# Designing a minibinder for the glycine cleavage system H protein

Our target is the glycine cleavage system H protein from Pseudomonadota.

Here is its sequence: MSASLPTDRRFSETHQWARLQDDGLIQVGITDHAQEALGDVVFVELPQQGQLLEAGLSFCTIESVKTASDVHAPVSGEIVSVNESLDDEPEALNDAPWETWLVVVKAEHPEEAMSALMDTSTYQSVLDD

And here is the minibinder we start from: PPGRPMTEASTRALFNRMTPRQRERLMVIHRRVLARLKPKAAPGDVEAVERALRDQRGAVRARVLLREIQEKQ

Here is the predicted structure of the unmutated complex.
Amino acid sequence: MSASLPTDRRFSETHQWARLQDDGLIQVGITDHAQEALGDVVFVELPQQGQLLEAGLSFCTIESVKTASDVHAPVSGEIVSVNESLDDEPEALNDAPWETWLVVVKAEHPEEAMSALMDTSTYQSVLDD
Amino acid sequence: PPGRPMTEASTRALFNRMTPRQRERLMVIHRRVLARLKPKAAPGDVEAVERALRDQRGAVRARVLLREIQEKQ
Repeated sequence: MSASLPTDRRFSETHQWARLQDDGLIQVGITDHAQEALGDVVFVELPQQGQLLEAGLSFCTIESVKTASDVHAPVSGEIVSVNESLDDEPEALNDAPWETWLVVVKAEHPEEAMSALMDTSTYQSVLDD
Repeated sequence: PPGRPMTEASTRALFNRMTPRQRERLMVIHRRVLARLKPKAAPGDVEAVERALRDQRGAVRARVLLREIQEKQ
């Protein structure tokens, strides 16, 4: 299905990606593996701007035709932006998971937060198991 | 992910939380799903979904039927 994994971001064991931006903020989304497992997304229960995330805890729910699933924060920090386009086009998560972020997070120490996540080769190993 | 299966009750609860625009998007998405499933689906199943999708009041029924068709494939 999908070709190679992107190399510009890091990954969690629960299949979220985090991409560090030039301004030090971190974009968060779900991987292609995650959207495939969900099936056709119909609704995203987006969190609120200003909400504090704790790595590993649920911050968002994605609902599909077949399942509802929690999305776990890959990093701790404050949500500074929420992708409200998902209210109108939730299927973007299926169509373009690598381009469709859920939230942008301000972490206290973004480089440290990113270093706790898997790089592409490590995540590929998780998918291959 | 190991999500929870959507039931009729959970689908109705979701539908009730949606705005009118989100309900319109739900109908569009359900038609897209039907189109994808249609080549392998029984004609009677397709007709049942098409009847349910004639208006938004059938969205909950359509979702249940679509899930059943998908499970058969």

Every structure and binding outcome here is a computational prediction, and none comes from an assay.

## Design 1: T19S

T19S — predicted call: no real difference. Binder position 19 sits in the loop between helices 1 and 2, and neither threonine nor serine keeps in touch with the target from there. The swap preserves the hydroxyl and removes a methyl group that seems dispensable. The starting binder remains the parent sequence, meaning our best so far, on which each new design is built and against which it is judged.

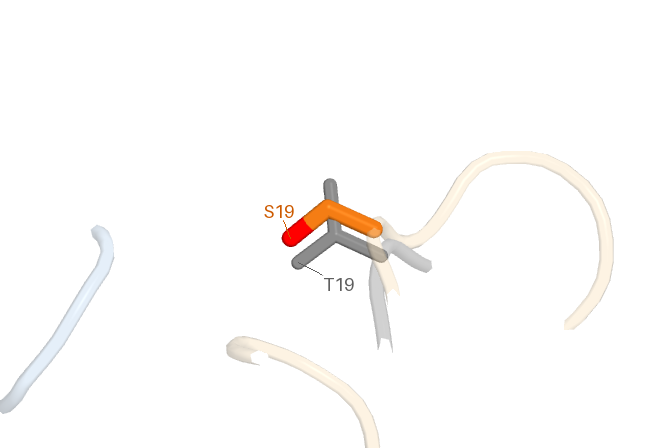
T19S has no target residue near enough to draw; in these close-ups the old side chain is gray, the new one orange and target residues blue. Dashes in these pictures mark polar contacts in a single prediction; some don't hold up in repeat predictions, and the text doesn't count them.

## Design 2: R25Y

Our model estimates that R25Y diminishes binding. From helix 2, the binder's arginine lies against target D88, hydrogen-bonds to its backbone and forms a salt bridge with target E91. Tyrosine spreads across target D88, E89, P90 and E91, and hydrogen-bonds to E91, but it has no charge to offer. On so acidic a patch, a positive charge is probably worth more than broad coverage. We keep R25.

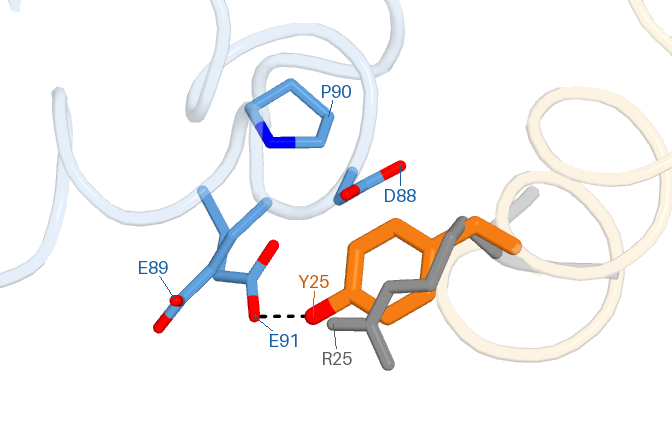
R25Y is shown with target D88, E89, P90 and E91.

## Design 3: H30L

The binder with H30L is predicted to bind the target far more avidly than the parent sequence. Yet this helix 2 position hardly reaches the target: histidine grazes target V42, and leucine grazes target V65. Elsewhere, binder R63 gains a hydrogen bond to the backbone of target T67, while binder M6 loses its packing and backbone hydrogen bond with target K66.

Those contacts don't explain so large a gain. Perhaps leucine, nonpolar and comfortable in a helix, settles the binder's own fold beside these valines. H30L joins the parent sequence.

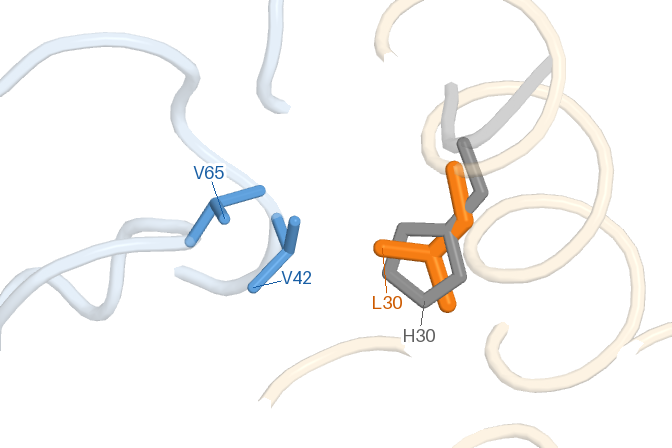
H30L is shown with target V42 and V65.

## Design 4: P43E

As long as P43E is included, we expect the binder to underperform the parent sequence by a wide margin. Neither residue at this helix 3 position has lasting contact with the target, so look at what shifts elsewhere. Binder M6 and M18 gain packing against target K66 and V42, respectively, and binder R17 gains a salt bridge to target E63. But binder R32 loses its salt bridge to target E91, and binder R63 lets go of target E63 and the S64 backbone.

Replacing a rigid proline may change how the helices sit, and added negative charge may be unwelcome near an acidic target. The proline stays.

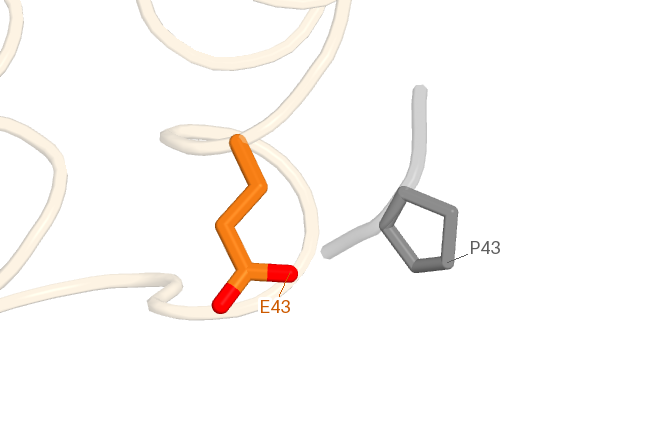
P43E is shown with the old binder laid onto the new pose and no target residue near enough to draw.

## Design 5: R67H

R67H — predicted call: no real difference. On helix 4, arginine rests against target K66 and hydrogen-bonds to its backbone, whereas histidine keeps only the packing. Binder M6 also regains contact with target K66, and binder R63 loses its bond to the target T67 backbone. These changes may offset each other, or each may matter little. We stay with R67.

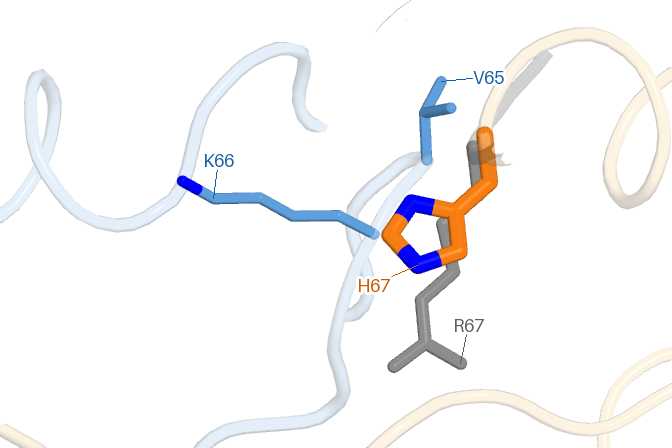
R67H appears alongside target V65 and K66.

## Design 6: P1K

Our model estimates that P1K leaves binding essentially unchanged. We're at the tip of the binder's N-terminal loop, where proline has no stable partner and lysine only brushes target A37 and S69. The new charge finds no salt bridge, which may be why it adds nothing. We don't carry it forward.

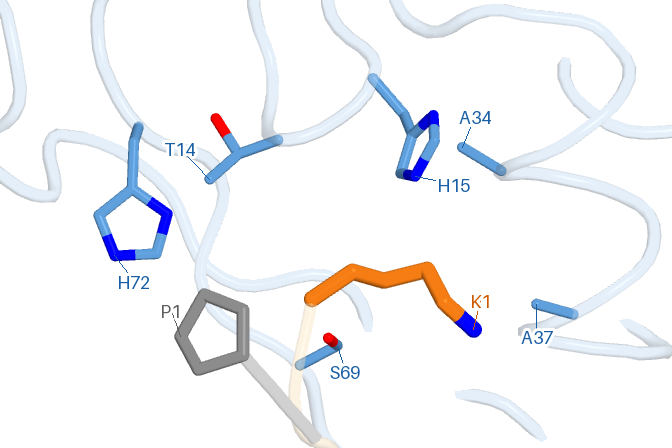
P1K appears with target T14, H15, A34, A37, S69 and H72.

## Design 7: L30R

The binder with L30R is expected to bind far less avidly than the parent sequence. Leucine makes glancing contact with target V65 from helix 2. With arginine, the model can't settle on a reliable pose, so we have no new contacts to read. Now put histidine, leucine and arginine side by side: the nonpolar one fares best. That suggests a sheltered position where a long, charged side chain is costly. L30 stays.

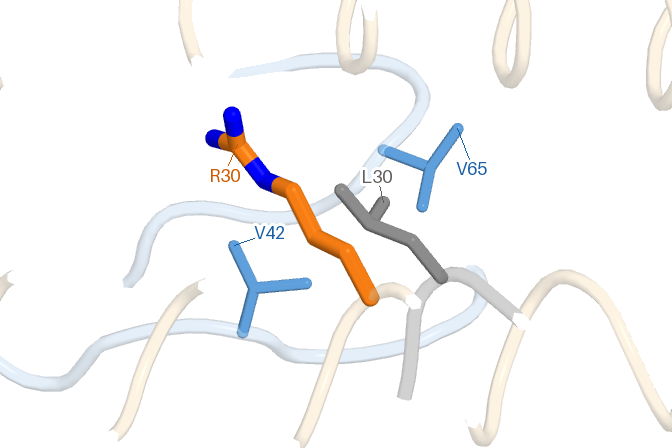
L30R is drawn with target V42 and V65.

## Design 8: P1M

With P1M included, the binder is predicted to track the parent sequence closely. Unlike the terminal proline, methionine does find a resting place, against target A34, L38, S69 and V71. That mostly nonpolar surface suits its chemistry, but pinning down a loose chain end may cost about as much as the contact returns. The parent sequence is unchanged.

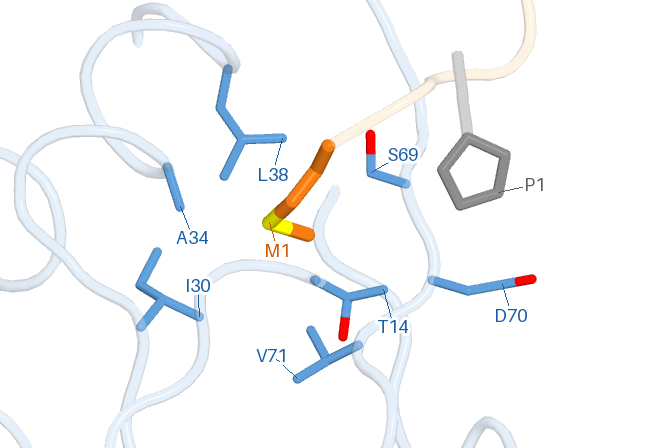
P1M is shown with the old binder laid onto the new pose, among target residues including A34, L38, S69 and V71.

## Design 9: L66Q

L66Q — predicted call: far worse. Both leucine and glutamine just skim target V65 from helix 4, so the contacts leave this loss unexplained. One plausible reading is that leucine helps hold the binder's helices together, and a polar amide disturbs that packing. We keep L66, and notice that a residue can matter greatly while scarcely meeting the target.

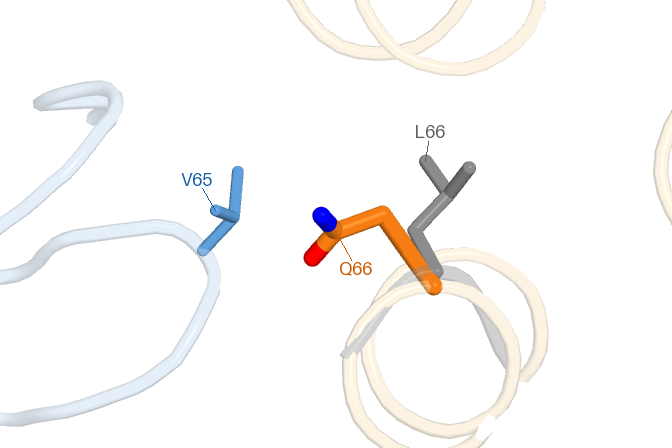
L66Q is shown beside target V65.

## Design 10: P1I

Our model estimates that P1I makes little difference to binding. Where proline has no settled contact, isoleucine leans on target H15, A34 and A37, and binder R63 meanwhile loses its hydrogen bond to the target T67 backbone. Lysine, methionine and isoleucine all come out about level with proline, so this terminus seems largely indifferent to its side chain. We leave P1 alone.

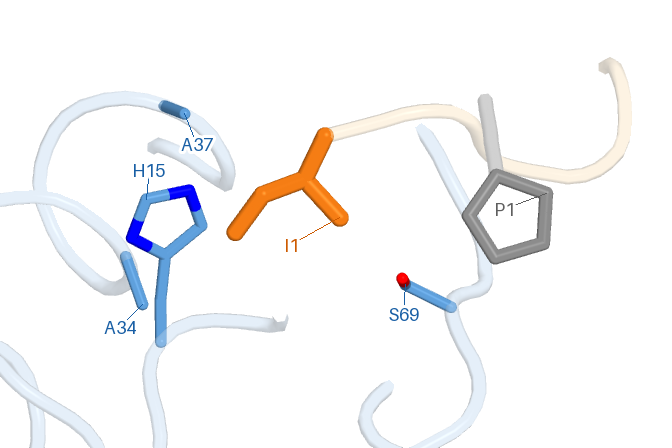
P1I is shown with target H15, A34, A37 and S69, with the old binder laid onto the new pose.

## Design 11: T11S

The binder with T11S should, by our prediction, bind more avidly than the parent sequence. Neither residue engages the target steadily from this spot on helix 1, and the changes turn up elsewhere. Binder M6 recovers its packing and backbone hydrogen bond with target K66, and binder R32 gains a salt bridge to target D95. Binder R63 gives up hydrogen bonds to the target backbone at V65 and T67.

The benefit looks indirect: losing a methyl group may let the nearby N-terminal loop lie more comfortably along the target. T11S joins H30L in the parent sequence.

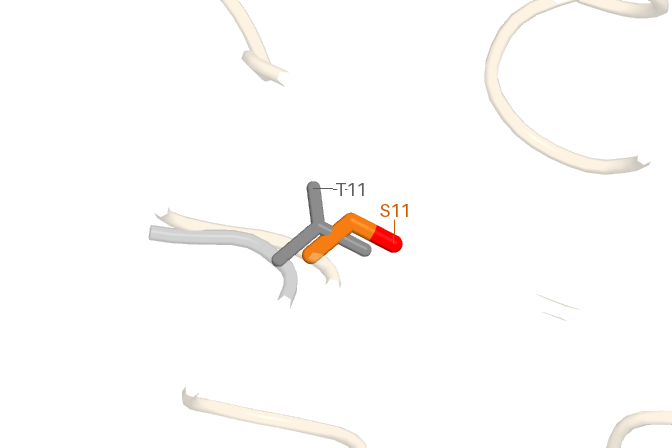
T11S is shown with no target residue close enough to include.

## Design 12: R4W

As long as R4W is included, the binder is expected to underperform the parent sequence. In the N-terminal loop, binder R4 uses its backbone to hydrogen-bond with target T67 and A68, and its side chain to form a salt bridge with target D70. Tryptophan preserves the backbone bonds and lies against target T61, A68 and D70, but the salt bridge is gone. A large ring apparently can't make up for that charge pairing, so R4 stays.

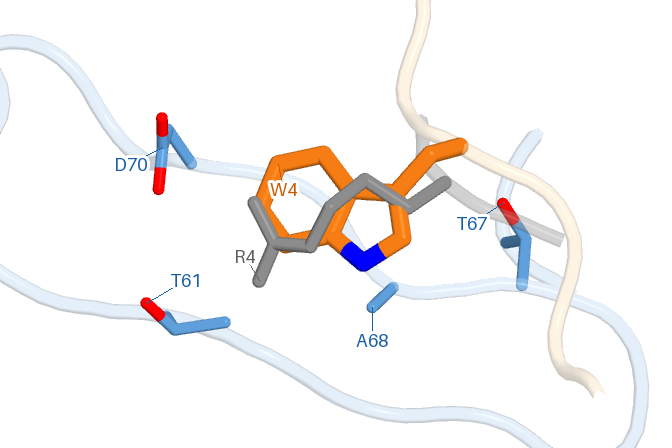
R4W is drawn with target T61, T67, A68 and D70.

## Design 13: K40R

K40R — predicted call: about the same. This helix 2 position has no persistent contact with the target as either lysine or arginine. We're exchanging one long, positive side chain for another away from the interface, which fits a neutral result. We keep the lysine.

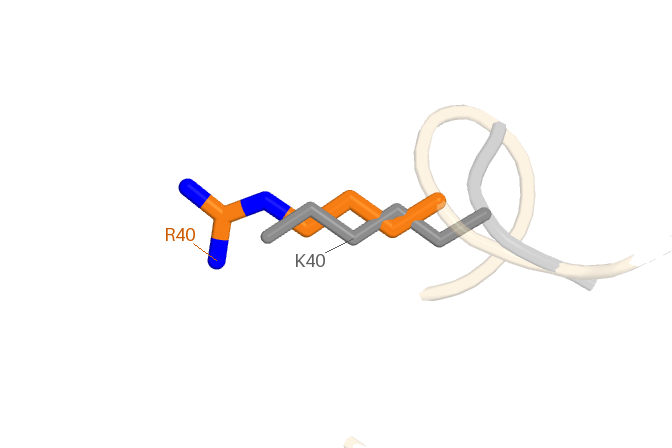
K40R appears with no target residue within drawing range.

## Design 14: R17Q

Our model estimates that R17Q weakens binding. From helix 1, the binder's arginine forms a salt bridge with target E45, while neutral glutamine finds no lasting partner. It's tempting to blame the missing bridge, but this swap alone can't separate the cost of removing arginine from the cost of introducing glutamine. R17 remains.

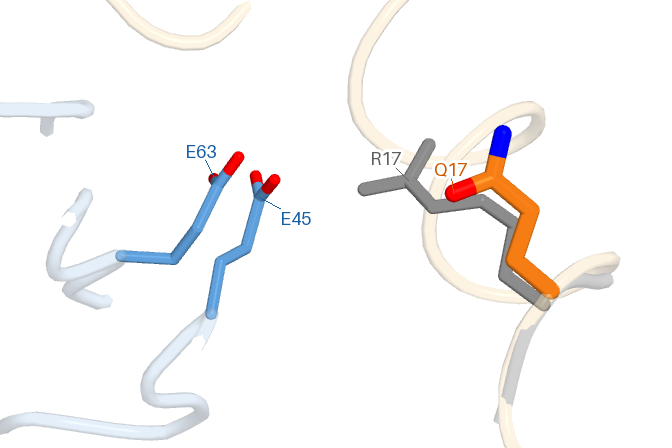
R17Q is shown with target E45 and E63.

## Design 15: R36Y

The binder with R36Y is predicted to bind less avidly than the parent sequence. Arginine reaches from helix 2 to make a salt bridge with target D40. Tyrosine holds on to nothing there, and farther back along the helix, binder R25 stops packing against target D88. The likely lesson is that the target's aspartate favors a flexible, positive partner over a neutral ring. We keep R36.

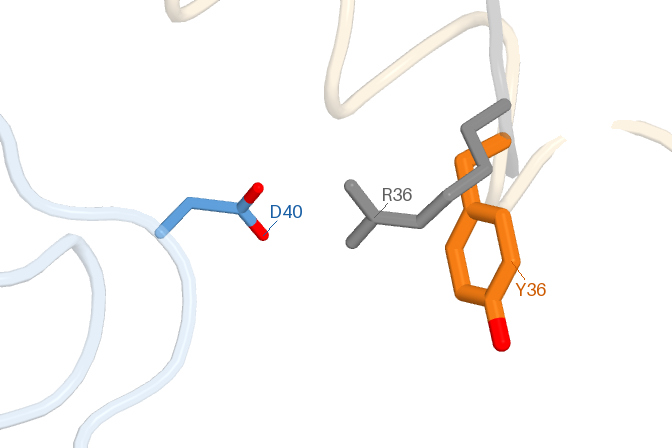
R36Y appears beside target D40.

## Design 16: R54E

With R54E included, we expect the binder to track the parent sequence closely. This is a full charge reversal on helix 3, but neither side chain has a sustained contact with the target. So an added negative charge isn't automatically harmful, and its location seems to be what counts. With nothing gained, we stay with R54.

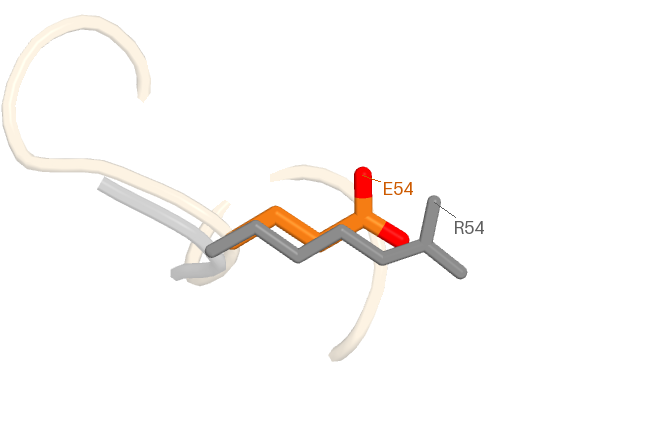
R54E is shown with no target residue near enough to appear.

## Design 17: R63M

R63M — predicted call: better. On helix 4, the binder's arginine makes a salt bridge with target E63, hydrogen-bonds to the target S64 backbone and rests on target V65. Methionine only brushes target V42, S64 and V65. But watch the other binder residues: R17 picks up a salt bridge to target E63, R67 bonds to the target V65 backbone, and M6 gains packing against target T67.

A slim, nonpolar side chain may suit the space near the valines while other residues take over the polar work. R63M joins the parent sequence.

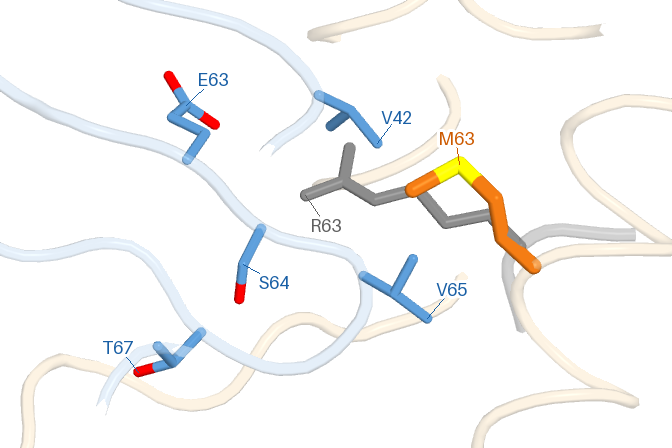
R63M is drawn with target V42, E63, S64, V65 and T67.

## Design 18: R17A

Our model estimates that R17A leaves binding about where it is. In this parent sequence, the helix 1 arginine has salt bridges to target E45 and E63, and alanine gives them up with no contact in return. The contacts don't tell us why that is tolerated when glutamine isn't. Alanine's strong preference for helices may compensate, or the arrival of R63M may change what this position needs. Either way, the bridges don't look essential. We retain R17.

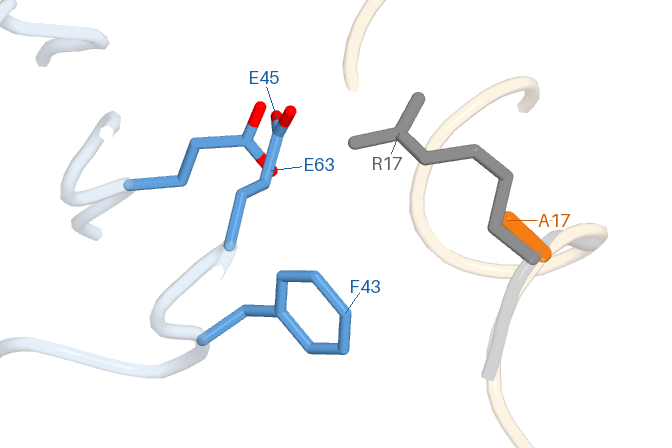
R17A appears with target F43, E45 and E63.

## Design 19: M63Y

The binder with M63Y is expected to bind far less avidly than the parent sequence. Where methionine lightly touches target V42, S64 and V65 from helix 4, tyrosine presses against them and hydrogen-bonds to the S64 backbone. Binder M6 also trades packing on target V65 for target A68.

Closer contact doesn't itself explain a loss. Since methionine beats both arginine and tyrosine here, the site may prefer a flexible, nonpolar chain, with a rigid ring crowding its neighbors. M63 stays.

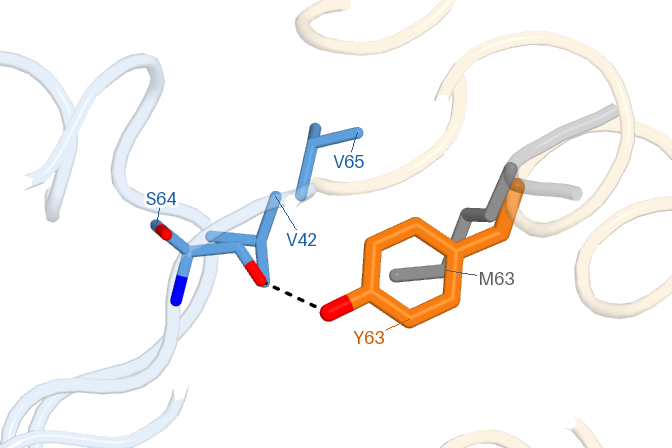
M63Y is shown with target V42, S64 and V65.

## What this target wants from a binder

Our best binder is design 17, which carries T11S, H30L and R63M and is predicted to bind far better than the starting one.

Here is its sequence: PPGRPMTEASSRALFNRMTPRQRERLMVILRRVLARLKPKAAPGDVEAVERALRDQRGAVRAMVLLREIQEKQ

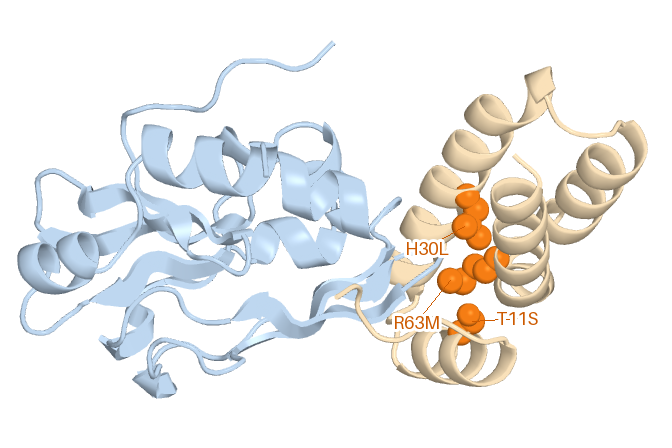
The whole final complex shows the target in pale blue and the binder in pale orange, with the side chains changed by T11S, H30L and R63M as orange spheres.

So what do the predictions favor? First, a nonpolar center. Binder L14 and M18, joined by Q22, cover target F43, while binder L26 and I29 cover target V42. Alongside, binder R4 and M6 pair backbone to backbone with target A68 and K66, and binder R67 lies against target V65 and K66.

Second, they favor positive side chains facing the target's acidic residues. Binder R21, R25, R32 and R36 pair with target D88, E91, D95 and D40, respectively. Aromatic replacements at binder positions 4, 25 and 36 all reduce predicted binding. Position 17 is less clear-cut, tolerating alanine in one parent sequence but not glutamine in another.

Third, they favor particular residues at binder positions that meet the target lightly or not at all: small serine at 11, nonpolar leucine at 30 and 66, proline at 43 and flexible methionine at 63. They argue strongly against arginine at 30, glutamate at 43, tyrosine at 63 and glutamine at 66, and they give no reward for extra contact at position 1. Against this target, the predictions seem to favor a comfortable fit over simply touching more surface.